Substitutions in a minibinder directed at an LprI-like domain

The target was the lysozyme inhibitor LprI-like N-terminal domain-containing protein from Burkholderia.

Target sequence: MRSDQSTSTQRRPCGQRAGIIGAFRHGKQRIRMNTLQYMAIGLAASAMLFAVASDALADDAERAAICKTAEETGYTADIRNCLRLKYEAADKRLNAVYKTKMASLDAQGHARLRNDERRWLKARDAKCAESRQPDAGGTLGLVEVDSCFVDETERRVKVIEAFR

Starting minibinder sequence: DRLYERGLRAAARRGDAELFERAYRFLRERGLSESAAFALALEAVPAARRRGSPDPERLERRLERIVRIFRRLPR

A model of the two together, with the target as the first chain:
């Protein structure tokens, strides 16, 4: 896990959303706005919310389709594509729970969790190394590597959520 | 379907027909599609011979690991 606190979305123009809210139609001068302007403002706000929801649904749908293809074909390349996307989802969730947990802890808790996470990352990478897999040296060994990263990362999410 | 016969012929050219048939049936019995059983059996059989001799028990242990991974893909 790489703790990216920028959490890709937050440096977005958050203040710009206030402009949409600021367009809210109160006041007597706003009563004079025609119905088309109200509908346009409402449609723009709905489109923005729909676009955000559509992006999240599209990511989930893409993962589901790629994993369905892997289930249907059994090709190791397709299986690895599915596992890569599952890993990315698990890593994203791990980063999110880590950030939330850090916000709930005092300074000593920050240090404990940071050190524990660093140790865990090294342990995960060592455990999941190709040389440790039963089928090392072939394509199935690489599938085992990918599955190990998914499993260990998903398991860690629960550990972080329970971290004092 | 014809995928099983194609896989059997490919494995037979390498002397692996018996191991391929065993792997394919193992996977089909566990609910994998014909395509998935074909593809995974072809990948698993050469690796099972890495030490020079066929070892059906080692092959089945590998296939059990593969089936466990495979069943988690849609989740």

All structures and outcomes described here were computed rather than measured, with each design judged at its predicted binding interface.

(1) The first round changed Ile66 to Leu in helix 4 of the binder, and predicted binding was essentially unchanged from the starting design. Both side chains rested against the target's Leu140. Elsewhere, binder Ser35 settled against target Thr73 and binder Arg72 gained a salt bridge to target Glu154, without evident benefit. Isoleucine and leucine are hydrophobic isomers, and this contact appeared indifferent to where the side chain branched. The starting design remained the current lead.

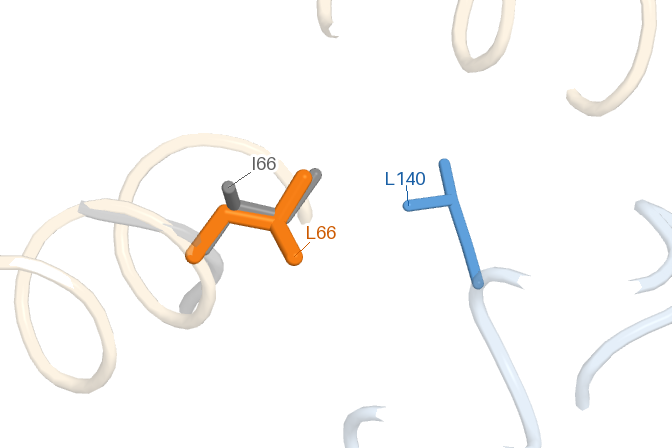
Ile66 to Leu beside target Leu140, with the old side chain in gray, the new one in orange and the target's residues in blue. Dashes in these pictures mark polar contacts in a single prediction; some don't hold up in repeat predictions, and the text doesn't count them.

(2) Substituting Ala47 to Glu in helix 3 gave a better predicted binder than the current lead. The alanine had made no consistent contact with the target. The glutamate lay against target Gly138 and hydrogen-bonded to the backbone of Thr139 and Leu140, where a target loop runs into a helix. Backbone NH groups at the start of a helix lack their usual partners and suit a carboxylate, so the gain plausibly came from capping this helix. Binder Arg51 and Arg62 also gained hydrogen bonds to the target backbone, at Ala136 and Asp135 respectively. Glu47 was carried forward.

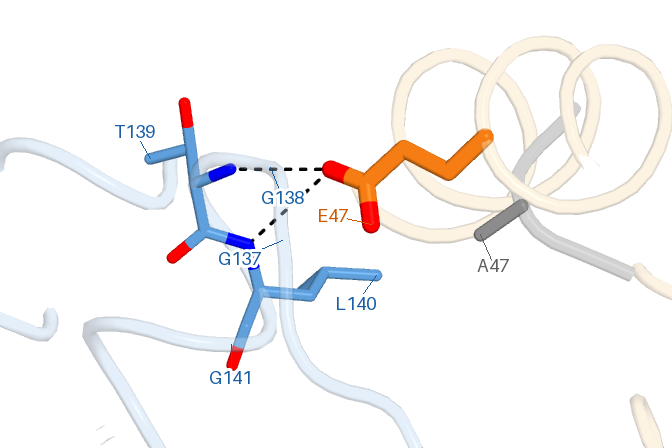
Ala47 to Glu, shown with target residues Gly137 through Gly141.

(3) With Arg65 to Leu in helix 4, the design came out behind the current lead in the prediction. The arginine had leaned on target Pro134 and formed salt bridges with Asp135 and Glu144, whereas the leucine merely rested against Glu144. Binder Ser33 gained a hydrogen bond to the backbone of target Glu72, but binder Arg51, Arg62 and Ile66 each gave up a contact. The likely cost was placing a shorter, nonpolar side chain beside target carboxylates that had been paired with its positive charge. Arg65 was retained.

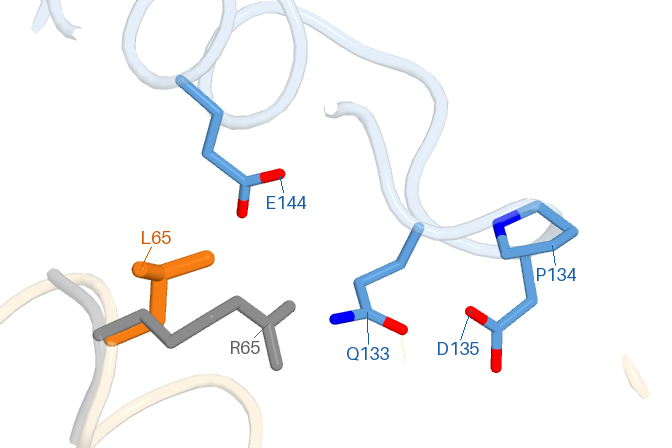
Arg65 to Leu near target Pro134, Asp135 and Glu144.

(4) Arg51 to Ala, in helix 3, was predicted to diminish binding severely. The arginine had lain along target Asp135 and hydrogen-bonded to the backbone of Asp135 and Ala136. The variant could not be placed reliably on the target, so its contacts were unknown. A methyl group has neither the reach nor the hydrogen-bond donors of arginine, which suggested that this hold on the target loop helped to position the binder. The substitution was discarded.

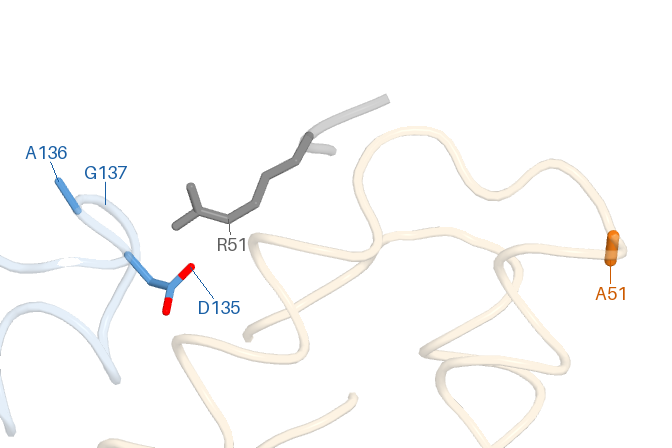
Arg51 to Ala, with the variant laid onto the earlier design's pose beside target Asp135, Ala136 and Gly137.

(5) Changing Arg62 to Leu in helix 4 left predicted binding about the same. The arginine had hydrogen-bonded to the backbone of target Asp135 and Gly137, lain against Asp135 and Leu140, and formed a salt bridge with Glu144. The leucine only grazed Leu140 and Glu144. Binder Ile66 exchanged its contact with target Glu144 for one with Leu140, binder Arg65 left target Pro134, and binder Arg51 lost its bond to target Ala136. Despite its extensive contacts, Arg62 seemed dispensable, perhaps because Arg51 and Arg65 served the same acidic region. The current lead stood.

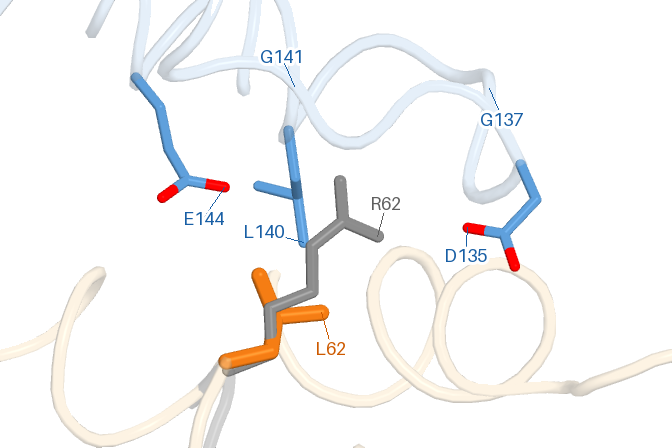
Arg62 to Leu among target Asp135, Gly137, Leu140 and Glu144.

(6) The variant carrying Ala36 to Gln in helix 3 underperformed the current lead in silico by a wide margin. The alanine had only brushed the target's Glu71, Glu72, Thr73 and Gly74, and with glutamine no dependable binding arrangement emerged. Light contact need not mean spare room: the binder helix probably passed so close to the target here that a longer side chain could not fit. Ala36 was kept.

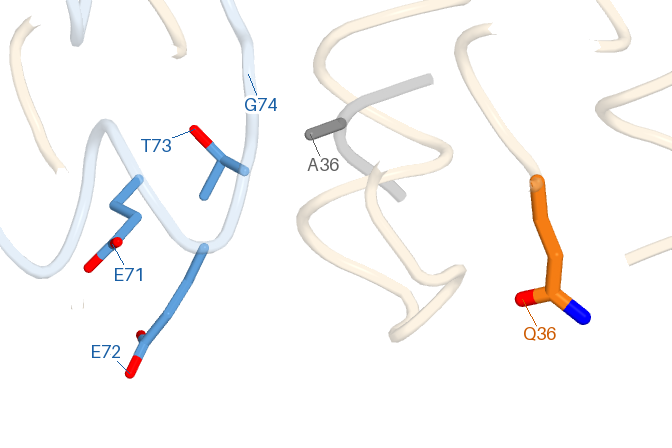
Ala36 to Gln, with the variant superimposed on the earlier design's pose next to target Glu71 through Gly74.

(7) Glu43 to His, also in helix 3, produced a much poorer predicted binder. The glutamate had touched target Thr76 and Leu140 and hydrogen-bonded to Thr139. The histidine kept the contacts with both threonines but lost Leu140. Binder Ile66 gained contact with that leucine, while the binder's hold on the target loop loosened: Arg51 lost its backbone bond to Ala136, Arg58 its salt bridge to Asp135, and Arg62 its backbone bond to Asp135. A rigid ring may have fitted this space less well than a flexible chain, unsettling the neighboring contacts. The substitution was not adopted.

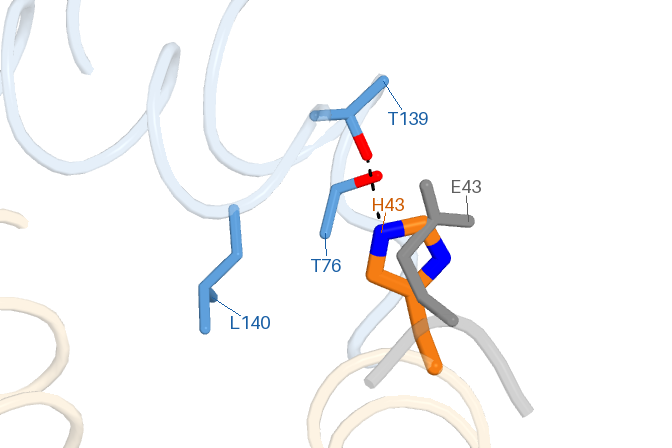
Glu43 to His beside target Thr76, Thr139 and Leu140.

(8) Predicted binding was improved over the current lead by Phe70 to Met in helix 4. The methionine lay against target Glu71 and Ile79, just as the phenylalanine had, so its own contacts did not explain the gain. Nearby, binder Ser33 gained a hydrogen bond to the backbone of target Glu72, binder Ser35 came to rest on target Thr73, and the main chain of binder Ala36 hydrogen-bonded to that of Thr73. Binder Ile69 lost contact with target Leu83. One reading was that a slimmer, more flexible hydrophobic side chain let the start of helix 3 sit closer to the target. Met70 joined Glu47 in the current lead.

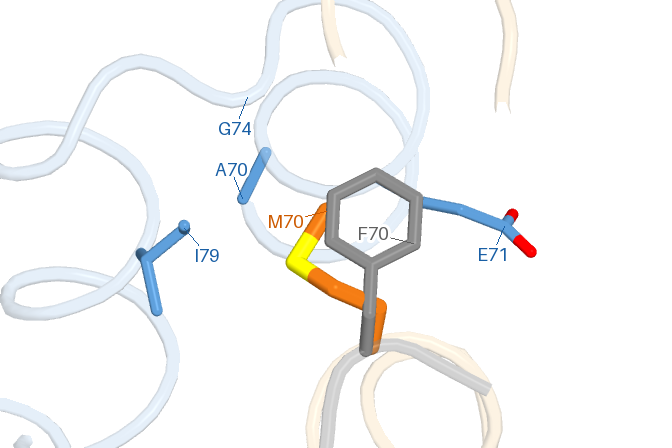
Phe70 to Met, shown with target Ala70, Glu71, Gly74 and Ile79.

(9) Arg62 to Gln came out level with the current lead in the prediction. The glutamine still lay against target Asp135, but it lacked the arginine's hydrogen bond to that residue's backbone, its contact with Leu140 and its salt bridge to Glu144. Binder Ile66 picked up target Leu140, and binder Arg51 lost its bonds to the backbone of target Asp135 and Ala136. This tolerance suggested that position 62 needed no charge, and that the value of Arg51 did not rest solely on those backbone bonds. The substitution was not carried forward.

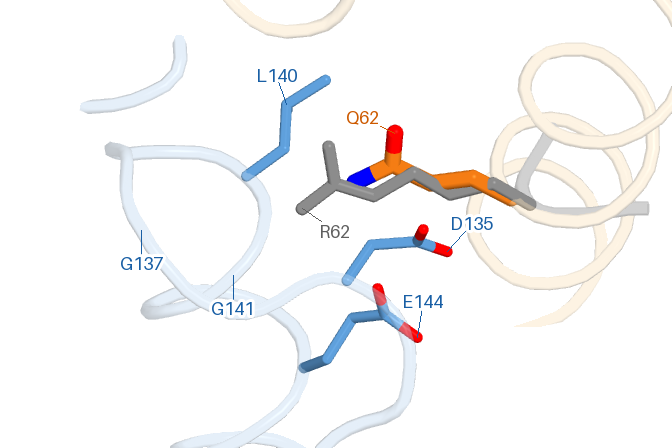
Arg62 to Gln near target Asp135, Leu140 and Glu144.

(10) Arg62 to Leu was tried again, now alongside Met70, and the variant was neither a better nor a poorer predicted binder. As before, slight contact with target Leu140 and Glu144 replaced the arginine's polar interactions. Binder Glu47 shifted from target Gly138 to Gly137 and lost its backbone bond to Thr139, and binder Arg51 lost its backbone bond to target Asp135. Binder Arg58 and Ile66 gained contact with target Asp135 and Leu140, respectively. The neighbors appeared able to rearrange and absorb the change, and the current lead was left as it was.

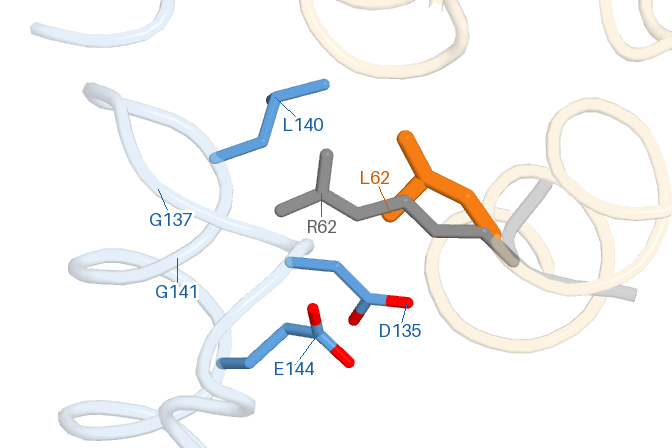
Arg62 to Leu in the Met70 design, with target Asp135, Gly137, Leu140 and Glu144.

(11) After Ser35 to Asn, at the start of helix 3, predicted binding was much as before. The serine had rested on target Thr73 and hydrogen-bonded to its backbone, while the asparagine only skimmed Glu72 and Thr73. The main-chain bond between binder Ala36 and target Thr73 also disappeared, and binder Glu43 gained contact with target Thr76. These bonds to Thr73 therefore seemed inessential, which cautioned against crediting them alone for the benefit of Met70. Ser35 stayed.

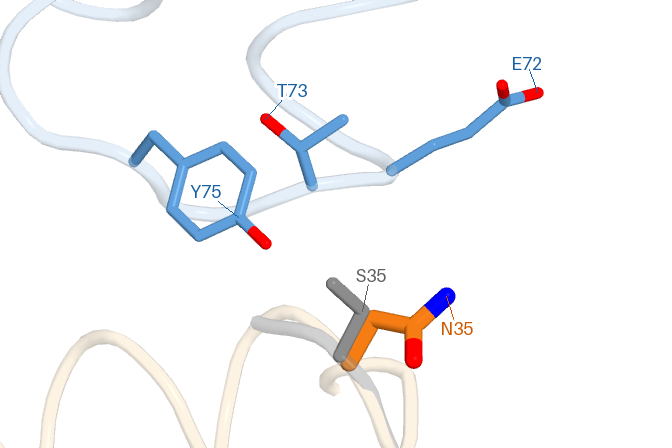
Ser35 to Asn beside target Glu72, Thr73 and Tyr75.

(12) Glu18 to Asp, in helix 2, fell far behind the current lead in the prediction. The glutamate had no persistent contact with the target, yet the variant yielded no trustworthy model of the complex. The interface contacts did not account for this. Aspartate keeps the charge but is shorter and less favorable in a helix, so an effect on the binder's own structure was possible, though unproven. Glu18 was retained.

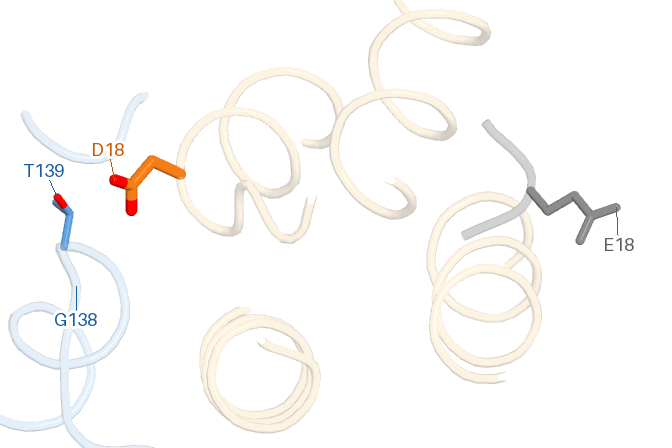
Glu18 to Asp, with the variant laid onto the earlier design's pose and target Gly138 and Thr139 drawn.

(13) Predicted binding was sharply reduced by Arg72 to Ser in helix 4. The arginine had hydrogen-bonded to target Ser147 and formed a salt bridge with Asp151, while its main chain bonded to target Lys86. The serine kept the main-chain bond and added another hydrogen bond to Lys86, but reached neither Ser147 nor Asp151. The binder also shifted on the target, and its Ser35 and Ala36 lost their contacts with target Thr73. New contacts from binder Leu40, Glu47 and Arg51 to target Ile79, Gly141 and Glu144, respectively, did not compensate. The long, charged side chain had probably anchored this end of the helix, and it was kept.

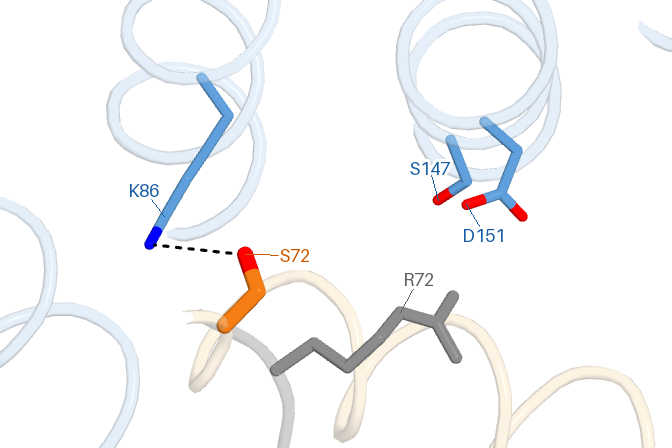
Arg72 to Ser, shown with target Lys86, Ser147 and Asp151.

(14) Ala36 to Arg made the design a far poorer predicted binder than the current lead. The alanine's main chain had been hydrogen-bonded to that of target Thr73, and the arginine variant had no reliably predicted position on the target. Although target Glu71 and Glu72 offered opposite charges nearby, arginine fared as glutamine had. A similar result from neutral and charged side chains pointed to size as the constraint, and Ala36 remained.

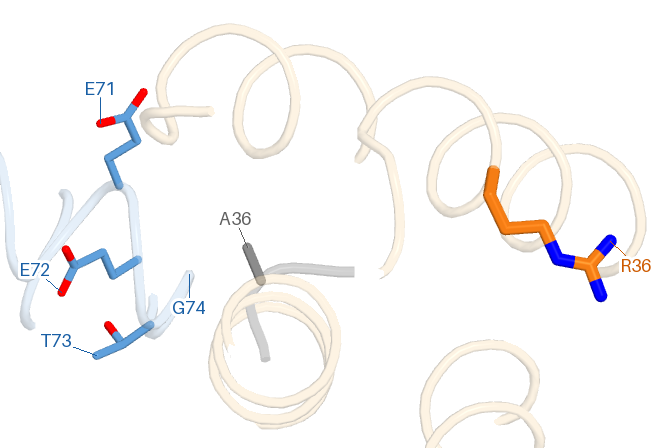
Ala36 to Arg, with the variant superimposed on the earlier design's pose beside target Glu71 through Gly74.

(15) Pro74 to Ser, in the binder's C-terminal loop, neither outperformed nor underperformed the current lead in silico. The proline had rested against target Glu71, and the serine hydrogen-bonded to the same residue. A glutamate offers both a nonpolar stem and a polar tip, so the two interactions may have been of similar worth at this edge of the interface. The substitution was not taken up.

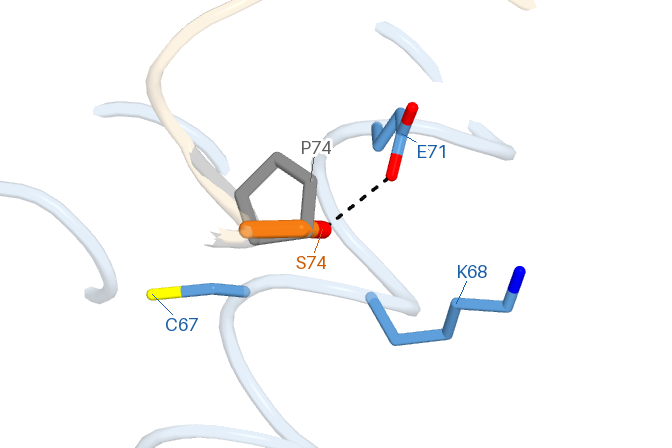
Pro74 to Ser near target Cys67, Lys68 and Glu71.

(16) Glu43 to Arg in helix 3 left predicted binding essentially unchanged. The glutamate had hydrogen-bonded to target Thr139 and lain against Leu140, while the arginine lay against both without the hydrogen bond. Neither that bond nor the negative charge therefore seemed necessary. Glutamate and arginine both have flexible aliphatic stems that reached Leu140, which histidine had not, so shape probably mattered more than charge. Glu43 was retained.

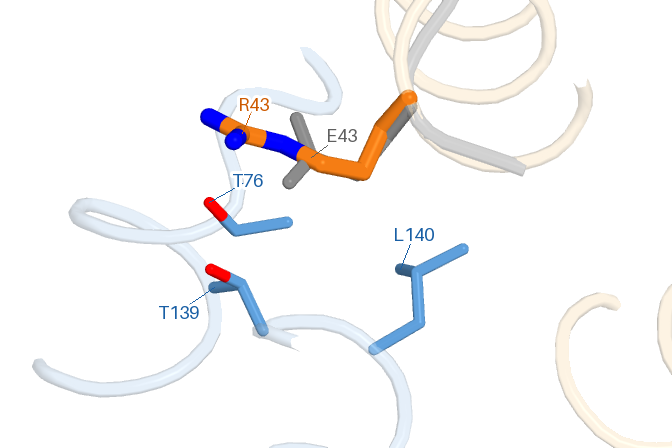
Glu43 to Arg beside target Thr76, Thr139 and Leu140.

The best design overall was the one from round 8, which carried Ala47 to Glu and Phe70 to Met. It outperformed the starting design in silico, and its interface was predicted with confidence.

Final minibinder sequence: DRLYERGLRAAARRGDAELFERAYRFLRERGLSESAAFALALEAVPEARRRGSPDPERLERRLERIVRIMRRLPR

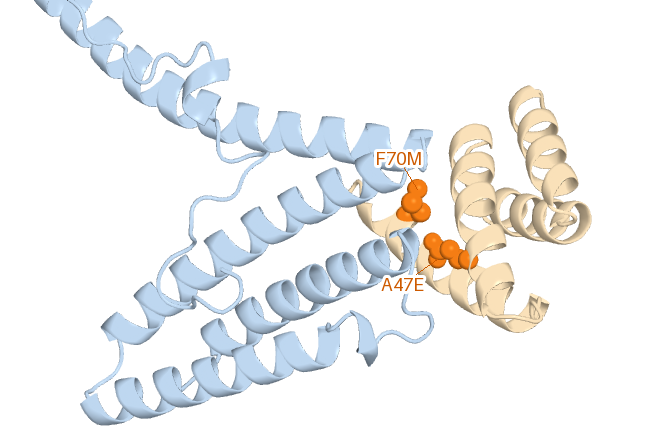
The whole final complex, with the target in pale blue, the binder in pale orange and the side chains that differ from the start, Glu47 and Met70, as orange spheres.

Against this target, the predictions favored a binder that paired arginines with acidic residues and capped an exposed helix end. On the binder, the important charged positions were Arg51 at the target's Asp135 loop, Arg65 at target Asp135 and Glu144, Arg72 at target Ser147 and Asp151, and Glu47 at the backbone of target Thr139 and Leu140. Against target Glu71 and Ile79, flexible methionine was preferred to phenylalanine at binder position 70. Binder Ile69 and Leu73 supplied further nonpolar contact, around target Val143 and Ile79 respectively, but were not varied. Position 36 favored a small side chain where the binder passed target Thr73, and position 43 a flexible one, of either charge, that reached target Leu140. Positions 35, 62, 66 and 74 tolerated the substitutions tried, without predicted gain. The predictions argued against replacing Arg51, Arg65 or Arg72 with shorter uncharged residues, enlarging Ala36, placing histidine at position 43, and shortening Glu18 to aspartate, even though that residue made no steady contact with the target.